The target is phosphoribosyl-AMP cyclohydrolase from Bacillota.

Target sequence: MRAAVIDVQTLKFDEKGLIPAIVQDAETGKVLTLAYMNRQSLAISLEKGLTCFWSRSRQELWLKGKTSGNYQHIVELRADCDRDALLIRVRKEGPACHLGTDSCFDGAVFFVREER

Starting minibinder, the first template: YDKEIQKVFSELDKILVRKKFSDKELKEIVKIFAKYSKNDEDKAYAASQAFFLYFKLGNQFEKYLSLLPEKLAKEVRERYERFNQ

Predicted structure:
Amino acid sequence: MRAAVIDVQTLKFDEKGLIPAIVQDAETGKVLTLAYMNRQSLAISLEKGLTCFWSRSRQELWLKGKTSGNYQHIVELRADCDRDALLIRVRKEGPACHLGTDSCFDGAVFFVREER
Amino acid sequence: YDKEIQKVFSELDKILVRKKFSDKELKEIVKIFAKYSKNDEDKAYAASQAFFLYFKLGNQFEKYLSLLPEKLAKEVRERYERFNQ
């Protein structure tokens, strides 16, 4: 898999070597989850064309879908303007959330403003 | 929390994603993993980075696993097995 247009060395990882990644459904535009990557999980993701993340709670690399079959195939990877966050557009093979929902953001709403 | 360890790991993170490593470099990297594998958090980091090298280098990395403390080398192999199943 070819690297992104920008050099990954320009990305700004935090003091723990992590960068947040917003995962978006490339077909619907829906935001699916916020996860974290380190340089190693990003390198694996680019090589395999599948999202691989860093689990902060388990302190290990994990390939999304390996056990469940709910893989996320990377269509596009973007950095934000400051290079300190990623947007990963994916084609998914099932629920993105470990709770079984399509998105991790389907379950809780704390505020809705009535407009438009 | 330990600024020296965080600095060493931060620089190592950048080095490990490079394409090629000499035998001398890999031995030095393995020494760093062994040095910083005494507490659970540093051991988890070292295991993950050594696993990443195993992922990249395959069987070529086996001889360097023997240079790690036995518990760390076992964890690296277990991570490799879990990741490839």

All structures and outcomes here are computed predictions, untested by experiment.

## Mutant 1

How does K14Y+V17N+F51E compare with the template?

Result: It is expected to be a weaker binder. In the template, binder Lys14 and Val17 in helix 1 rest against target Arg39, and binder Phe51 in helix 3 covers target Leu61. The mutant cannot be placed reliably on the target. A carboxylate beside leucine is a plausible cost, but no mutation is tested alone.

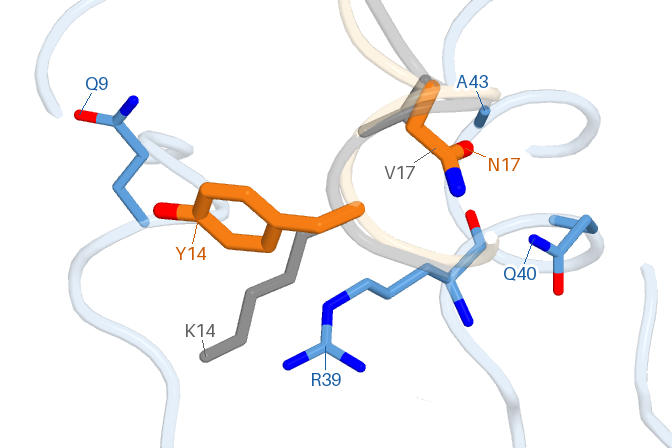
V17N and K14Y near target Arg39, Gln40 and Ala43, with old side chains gray, new ones orange and target residues blue. Dashes in these pictures mark polar contacts in a single prediction; the text follows the consensus of the predictions, so the two can differ.

## Mutant 2

What does F52H do on its own?

Result: A weaker binder is expected. Binder Phe52 in helix 3 lies against target Gln40, Ala43 and Ile44, and with histidine the binding position becomes uncertain. Histidine keeps a ring but is smaller and more polar, which probably suits this largely nonpolar patch less well.

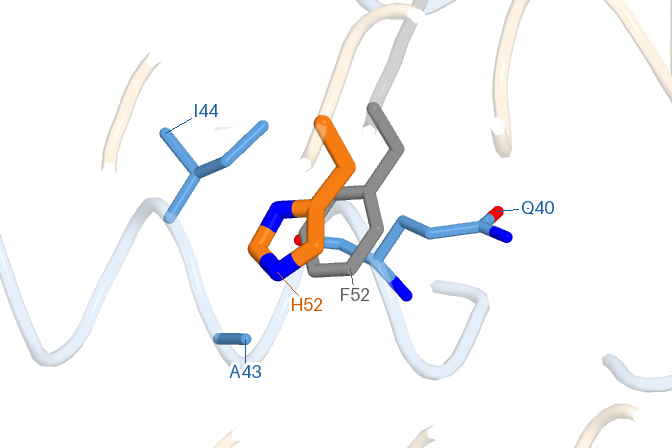
F52H beside target Gln40, Ala43 and Ile44.

## Mutant 3

What follows from L16Q+F52S+R79D?

Result: This mutant is expected to bind more weakly, and its placement is unclear. Binder Leu16 only grazes target Gln40 in the template, but Ser52 removes the ring from the nonpolar patch. Binder Arg79 in helix 5 hydrogen-bonds to the backbone of target Gln59, a role that short, acidic aspartate is unlikely to fill. Either loss could matter.

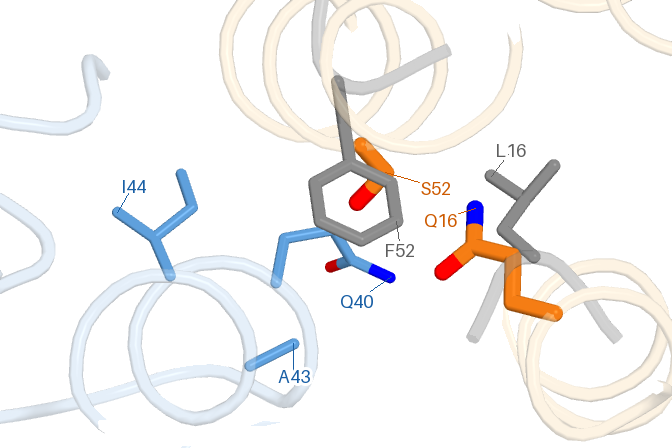
F52S and L16Q, overlaid on the template's pose, with target Gln40, Ala43 and Ile44.

## Mutant 4

How does S10N fare?

Result: It is expected to be a stronger binder and becomes the template. Binder Ser10 in helix 1 hardly reaches target Arg39, whereas Asn10 hydrogen-bonds to the backbone of target Glu15. The longer amide appears to bridge the gap to this loop. Binder Gln6 also gains contact with target Lys16, while binder Gln85 loses a backbone hydrogen bond to target Lys66.

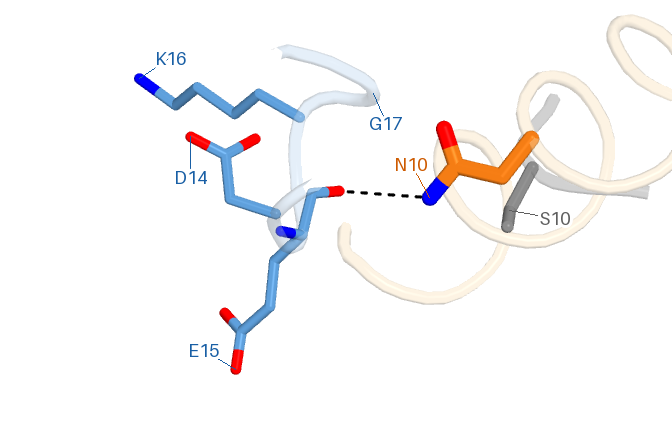
S10N beside target Asp14, Glu15, Lys16 and Gly17.

## Mutant 5

What is the effect of L16I+Q60R?

Result: A stronger binder is expected, and both mutations carry forward. Binder Ile16 in helix 1 settles against target Gln40, which leucine only brushed. Hydrogen bonds also appear from binder Tyr45 to target Asn38 and from binder Ser48 to target Gln40. Binder position 60 in helix 4 makes no lasting contact either way, so a closer fit through Ile16 is the likelier explanation, though it is not isolated.

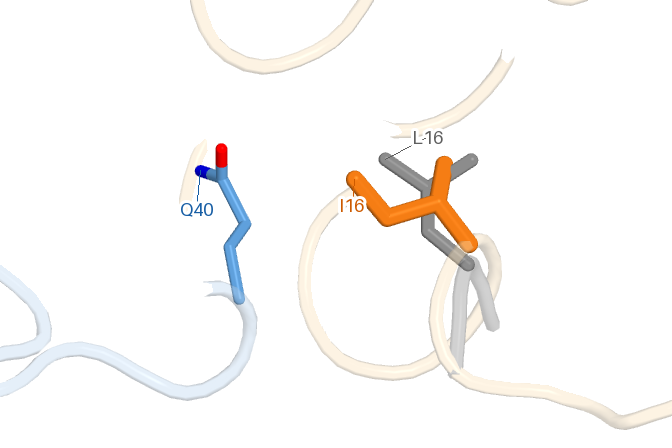
L16I beside target Gln40.

## Mutant 6

Where does K14I+R79K+F83Y leave the design?

Result: It is expected to be a much weaker binder, with no dependable docking arrangement. Binder Phe83 in helix 5 nestles among target Ile44, Cys52 and Leu63, where a tyrosine hydroxyl may be hard to accommodate. Binder Lys79 keeps the charge but may miss arginine's contacts with target Gln59 and Glu60. Neither effect can be separated from that of K14I beside target Arg39.

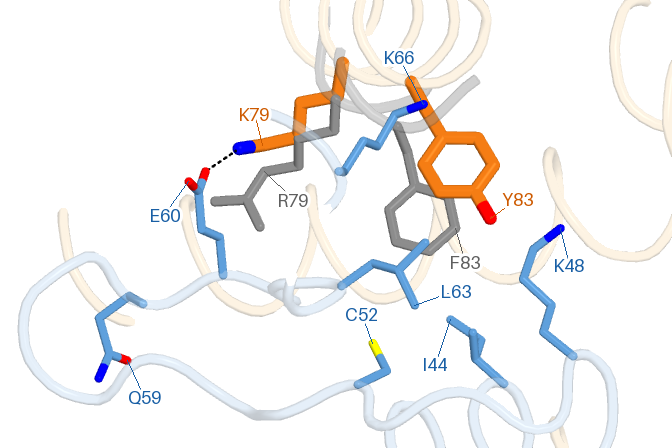
F83Y and R79K with target Ile44, Cys52, Gln59, Glu60 and Leu63.

## Mutant 7

What happens with A44V+F83H?

Result: The pair is expected to give a far weaker binder, and no clear complex emerges. Histidine brings polarity to the hydrophobic site of binder Phe83, while valine adds bulk where binder Ala44 in helix 3 meets target Gln59. Either could disturb the fit.

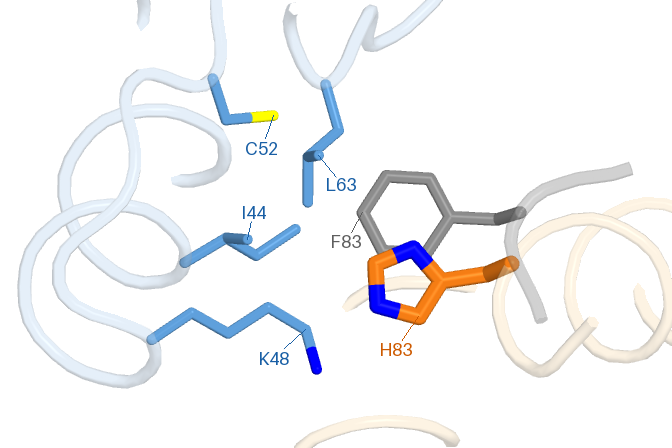
F83H among target Ile44, Lys48, Cys52 and Leu63.

## Mutant 8

How does R79Y alone compare?

Result: A much weaker binder is expected. Binder Arg79 bonds to the backbone of target Gln59 and lies against target Glu60; with tyrosine, the binding geometry is unresolved. This single mutation suggests that arginine's reach, hydrogen bonding or positive charge matters here.

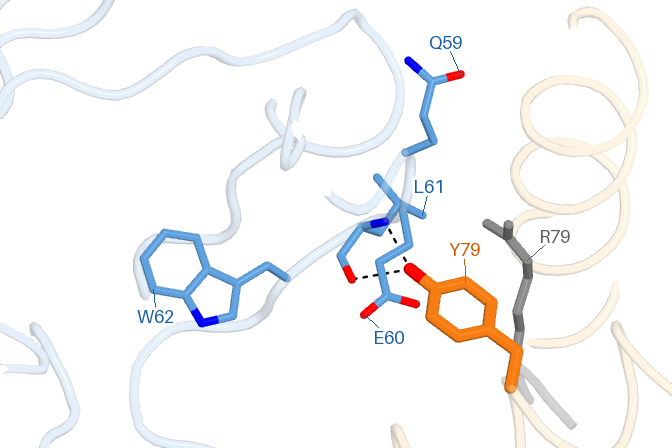
R79Y near target Gln59, Glu60, Leu61 and Trp62.

## Mutant 9

What does K14V+V17T+F55Y do?

Result: This mutant is expected to be a stronger binder and takes over as the template. Binder Tyr55 in helix 3 keeps the ring's contacts with target Ile44, Glu47 and Lys48 and adds a hydrogen bond to Glu47. Binder Val14 and Thr17 still touch target Arg39, now without lysine's like charge nearby. The new bond and reduced repulsion may both help, although earlier combinations show that removing binder Lys14 does not guarantee a gain.

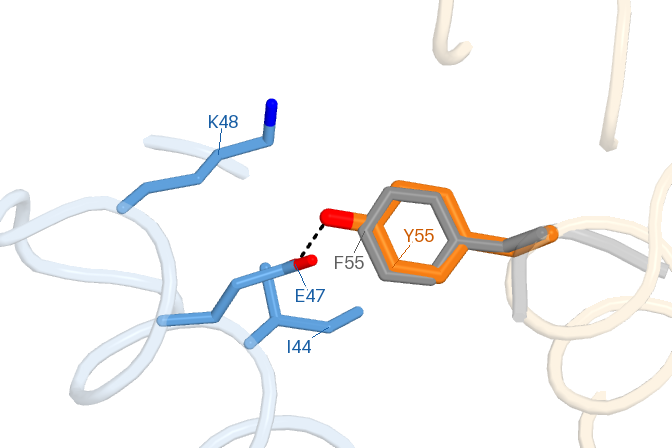
F55Y beside target Ile44, Glu47 and Lys48.

## Mutant 10

How does K20E+S48M turn out?

Result: It is expected to be a much weaker binder. Binder Met48 in helix 3 touches target Gln40 and Trp54 but lacks serine's hydrogen bond to Gln40. Binder Asp13 gains a salt bridge with target Arg39, yet binder Gln6 and Thr17 lose hold of target Lys16 and Arg39, respectively. Methionine's bulk may shift the binder. Its loop position 20 stays out of steady contact, though K20E could still contribute.

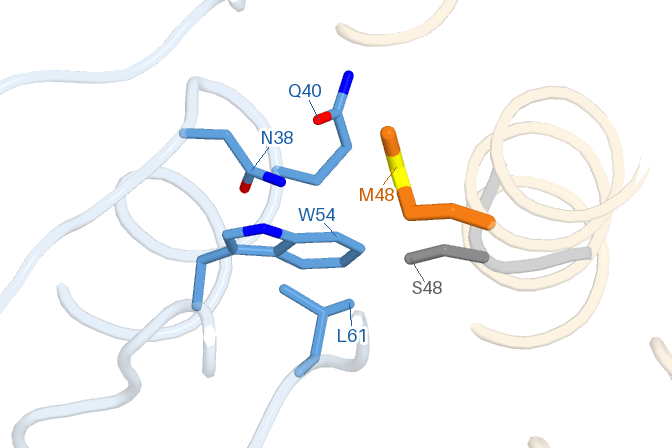
S48M with target Asn38, Gln40, Trp54 and Leu61.

## Mutant 11

What comes of N10Y+Q85I?

Result: The expectation is a far weaker binder. Binder Asn10 by now hydrogen-bonds to the backbone of target Glu15 and Gly17, whereas Tyr10 merely skims Gly17. Binder Tyr1 and Gln6 also lose target Lys16. At the binder's tip, Ile85 gains packing against target Leu63 and Lys66, apparently too little to offset the lost loop contacts.

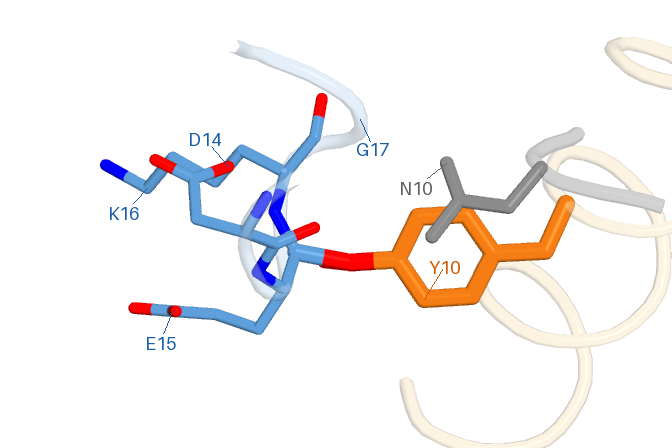
N10Y beside target Asp14, Glu15, Lys16 and Gly17.

## Mutant 12

What is predicted for D13N+E41V+F52L?

Result: A much weaker binder is expected, with no trustworthy placement. In the template, binder Asp13 contacts target Arg39 and bonds to Gln40, while binder Glu41 scarcely meets target Gln59. Asparagine removes a negative charge near the arginine, and leucine may cover the nonpolar patch less fully than binder Phe52. Their shares are unknown.

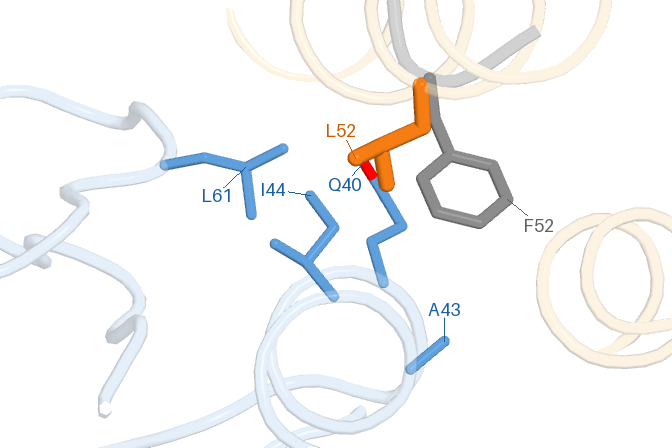
F52L, overlaid on the template's pose, with target Gln40, Ala43, Ile44 and Leu61.

## Mutant 13

How does Q49M fare?

Result: It is expected to be about as strong a binder as the template, which is kept. Binder Gln49 in helix 3 hydrogen-bonds to target Gln40 in the starting design, but now only brushes it. Methionine does the same, so there seems little to gain or lose.

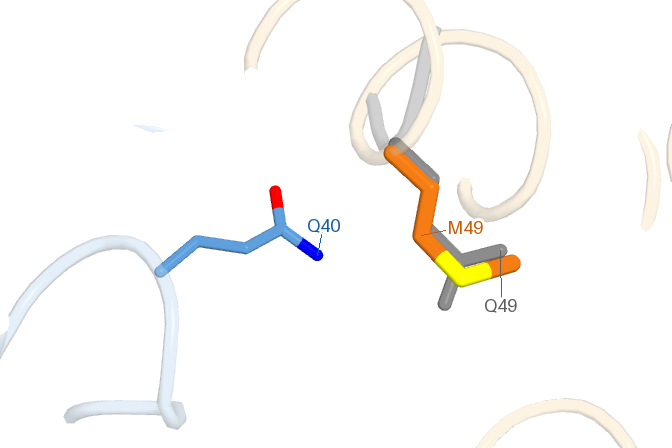
Q49M beside target Gln40.

## Mutant 14

What is the effect of Y45T+F83I+N84Q?

Result: This combination is expected to be a far weaker binder, and its position on the target is uncertain. Threonine is probably too short to replace binder Tyr45, which bonds to target Asn38 and leans on Trp54. Binder Ile83 stays hydrophobic but lacks phenylalanine's broad ring. Binder Asn84 has only a glancing contact with target Lys66, making the lost rings the likelier causes.

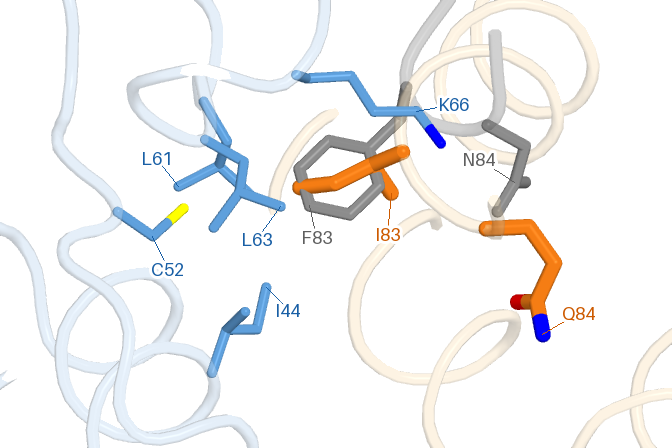
F83I and N84Q with target Ile44, Cys52, Leu61, Leu63 and Lys66.

## Mutant 15

How does N10S+D13S+Y45K compare?

Result: Much weaker binding is expected. Binder Ser10 loses asparagine's bonds to the target loop, and binder Tyr1 and Gln6 release target Lys16. Binder Ser13 has a backbone hydrogen bond to target Gln40 but no longer rests on Arg39, and binder Lys45 keeps none of tyrosine's contacts. These losses probably add up.

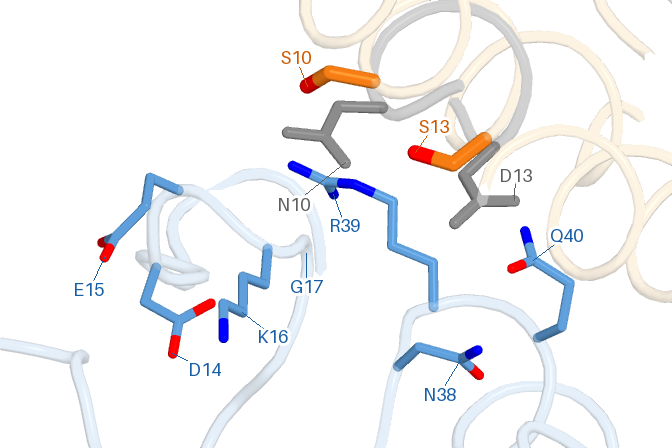
D13S and N10S with target Glu15, Lys16, Gly17, Arg39 and Gln40.

## Mutant 16

What does D2S do?

Result: It is expected to be a much weaker binder. Neither side chain at this binder loop position steadily touches the target. Binder Tyr1 loses its packing and Gln6 its hydrogen bond with target Lys16, while binder Phe83 gains a backbone bond to target Lys66. Aspartate may stabilize the start of helix 1, but the contacts do not clearly explain so large an effect.

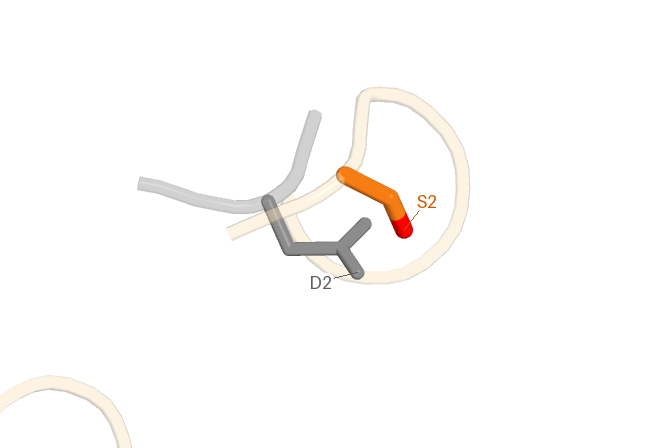
D2S, with no target residue close enough to be drawn.

## What the target wants

The best design is mutant 9, which carries S10N+K14V+L16I+V17T+F55Y+Q60R. Its interface is confidently modelled, and it is expected to be a much stronger binder than the starting design.

Final sequence: YDKEIQKVFNELDVIITRKKFSDKELKEIVKIFAKYSKNDEDKAYAASQAFFLYYKLGNRFEKYLSLLPEKLAKEVRERYERFNQ

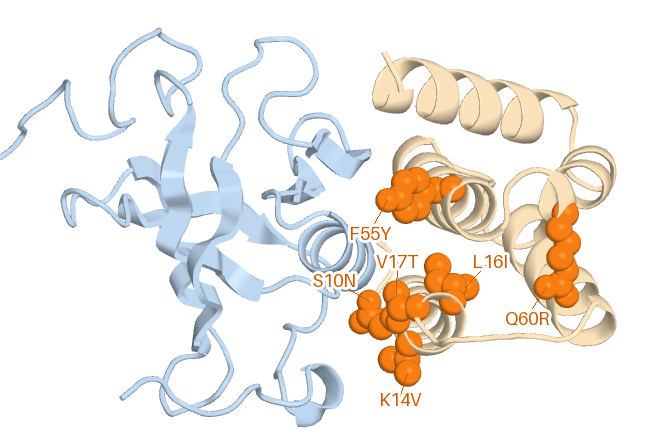
The final complex, with the target pale blue, the binder pale orange and side chains that differ from the start as orange spheres.

The predictions favor phenylalanines on the target's nonpolar surface: binder Phe52 against target Gln40, Ala43 and Ile44, and binder Phe83 against target Ile44, Cys52 and Leu63. Binder Phe51 covers target Leu61. Tyrosine suits binder positions 45 and 55, where it can both pack and hydrogen-bond, with target Asn38 and Glu47 as the respective bonding partners.

Around these rings, they favor polar side chains of suitable reach: binder Asn10 for the backbone of target Glu15 and Gly17, binder Asp13 and Ser48 for target Gln40, and binder Arg79 for the backbone of target Gln59. Binder Arg82, never varied, pairs with target Glu60. The best design also sets compact, uncharged Val14 and Thr17 against target Arg39.

The single mutations argue against histidine at binder position 52, tyrosine at 79, and serine at 2 or 10. With less certainty, because other mutations accompany them, the predictions also disfavor replacing binder Phe83 or Tyr45 and adding bulky side chains at positions 10 and 48.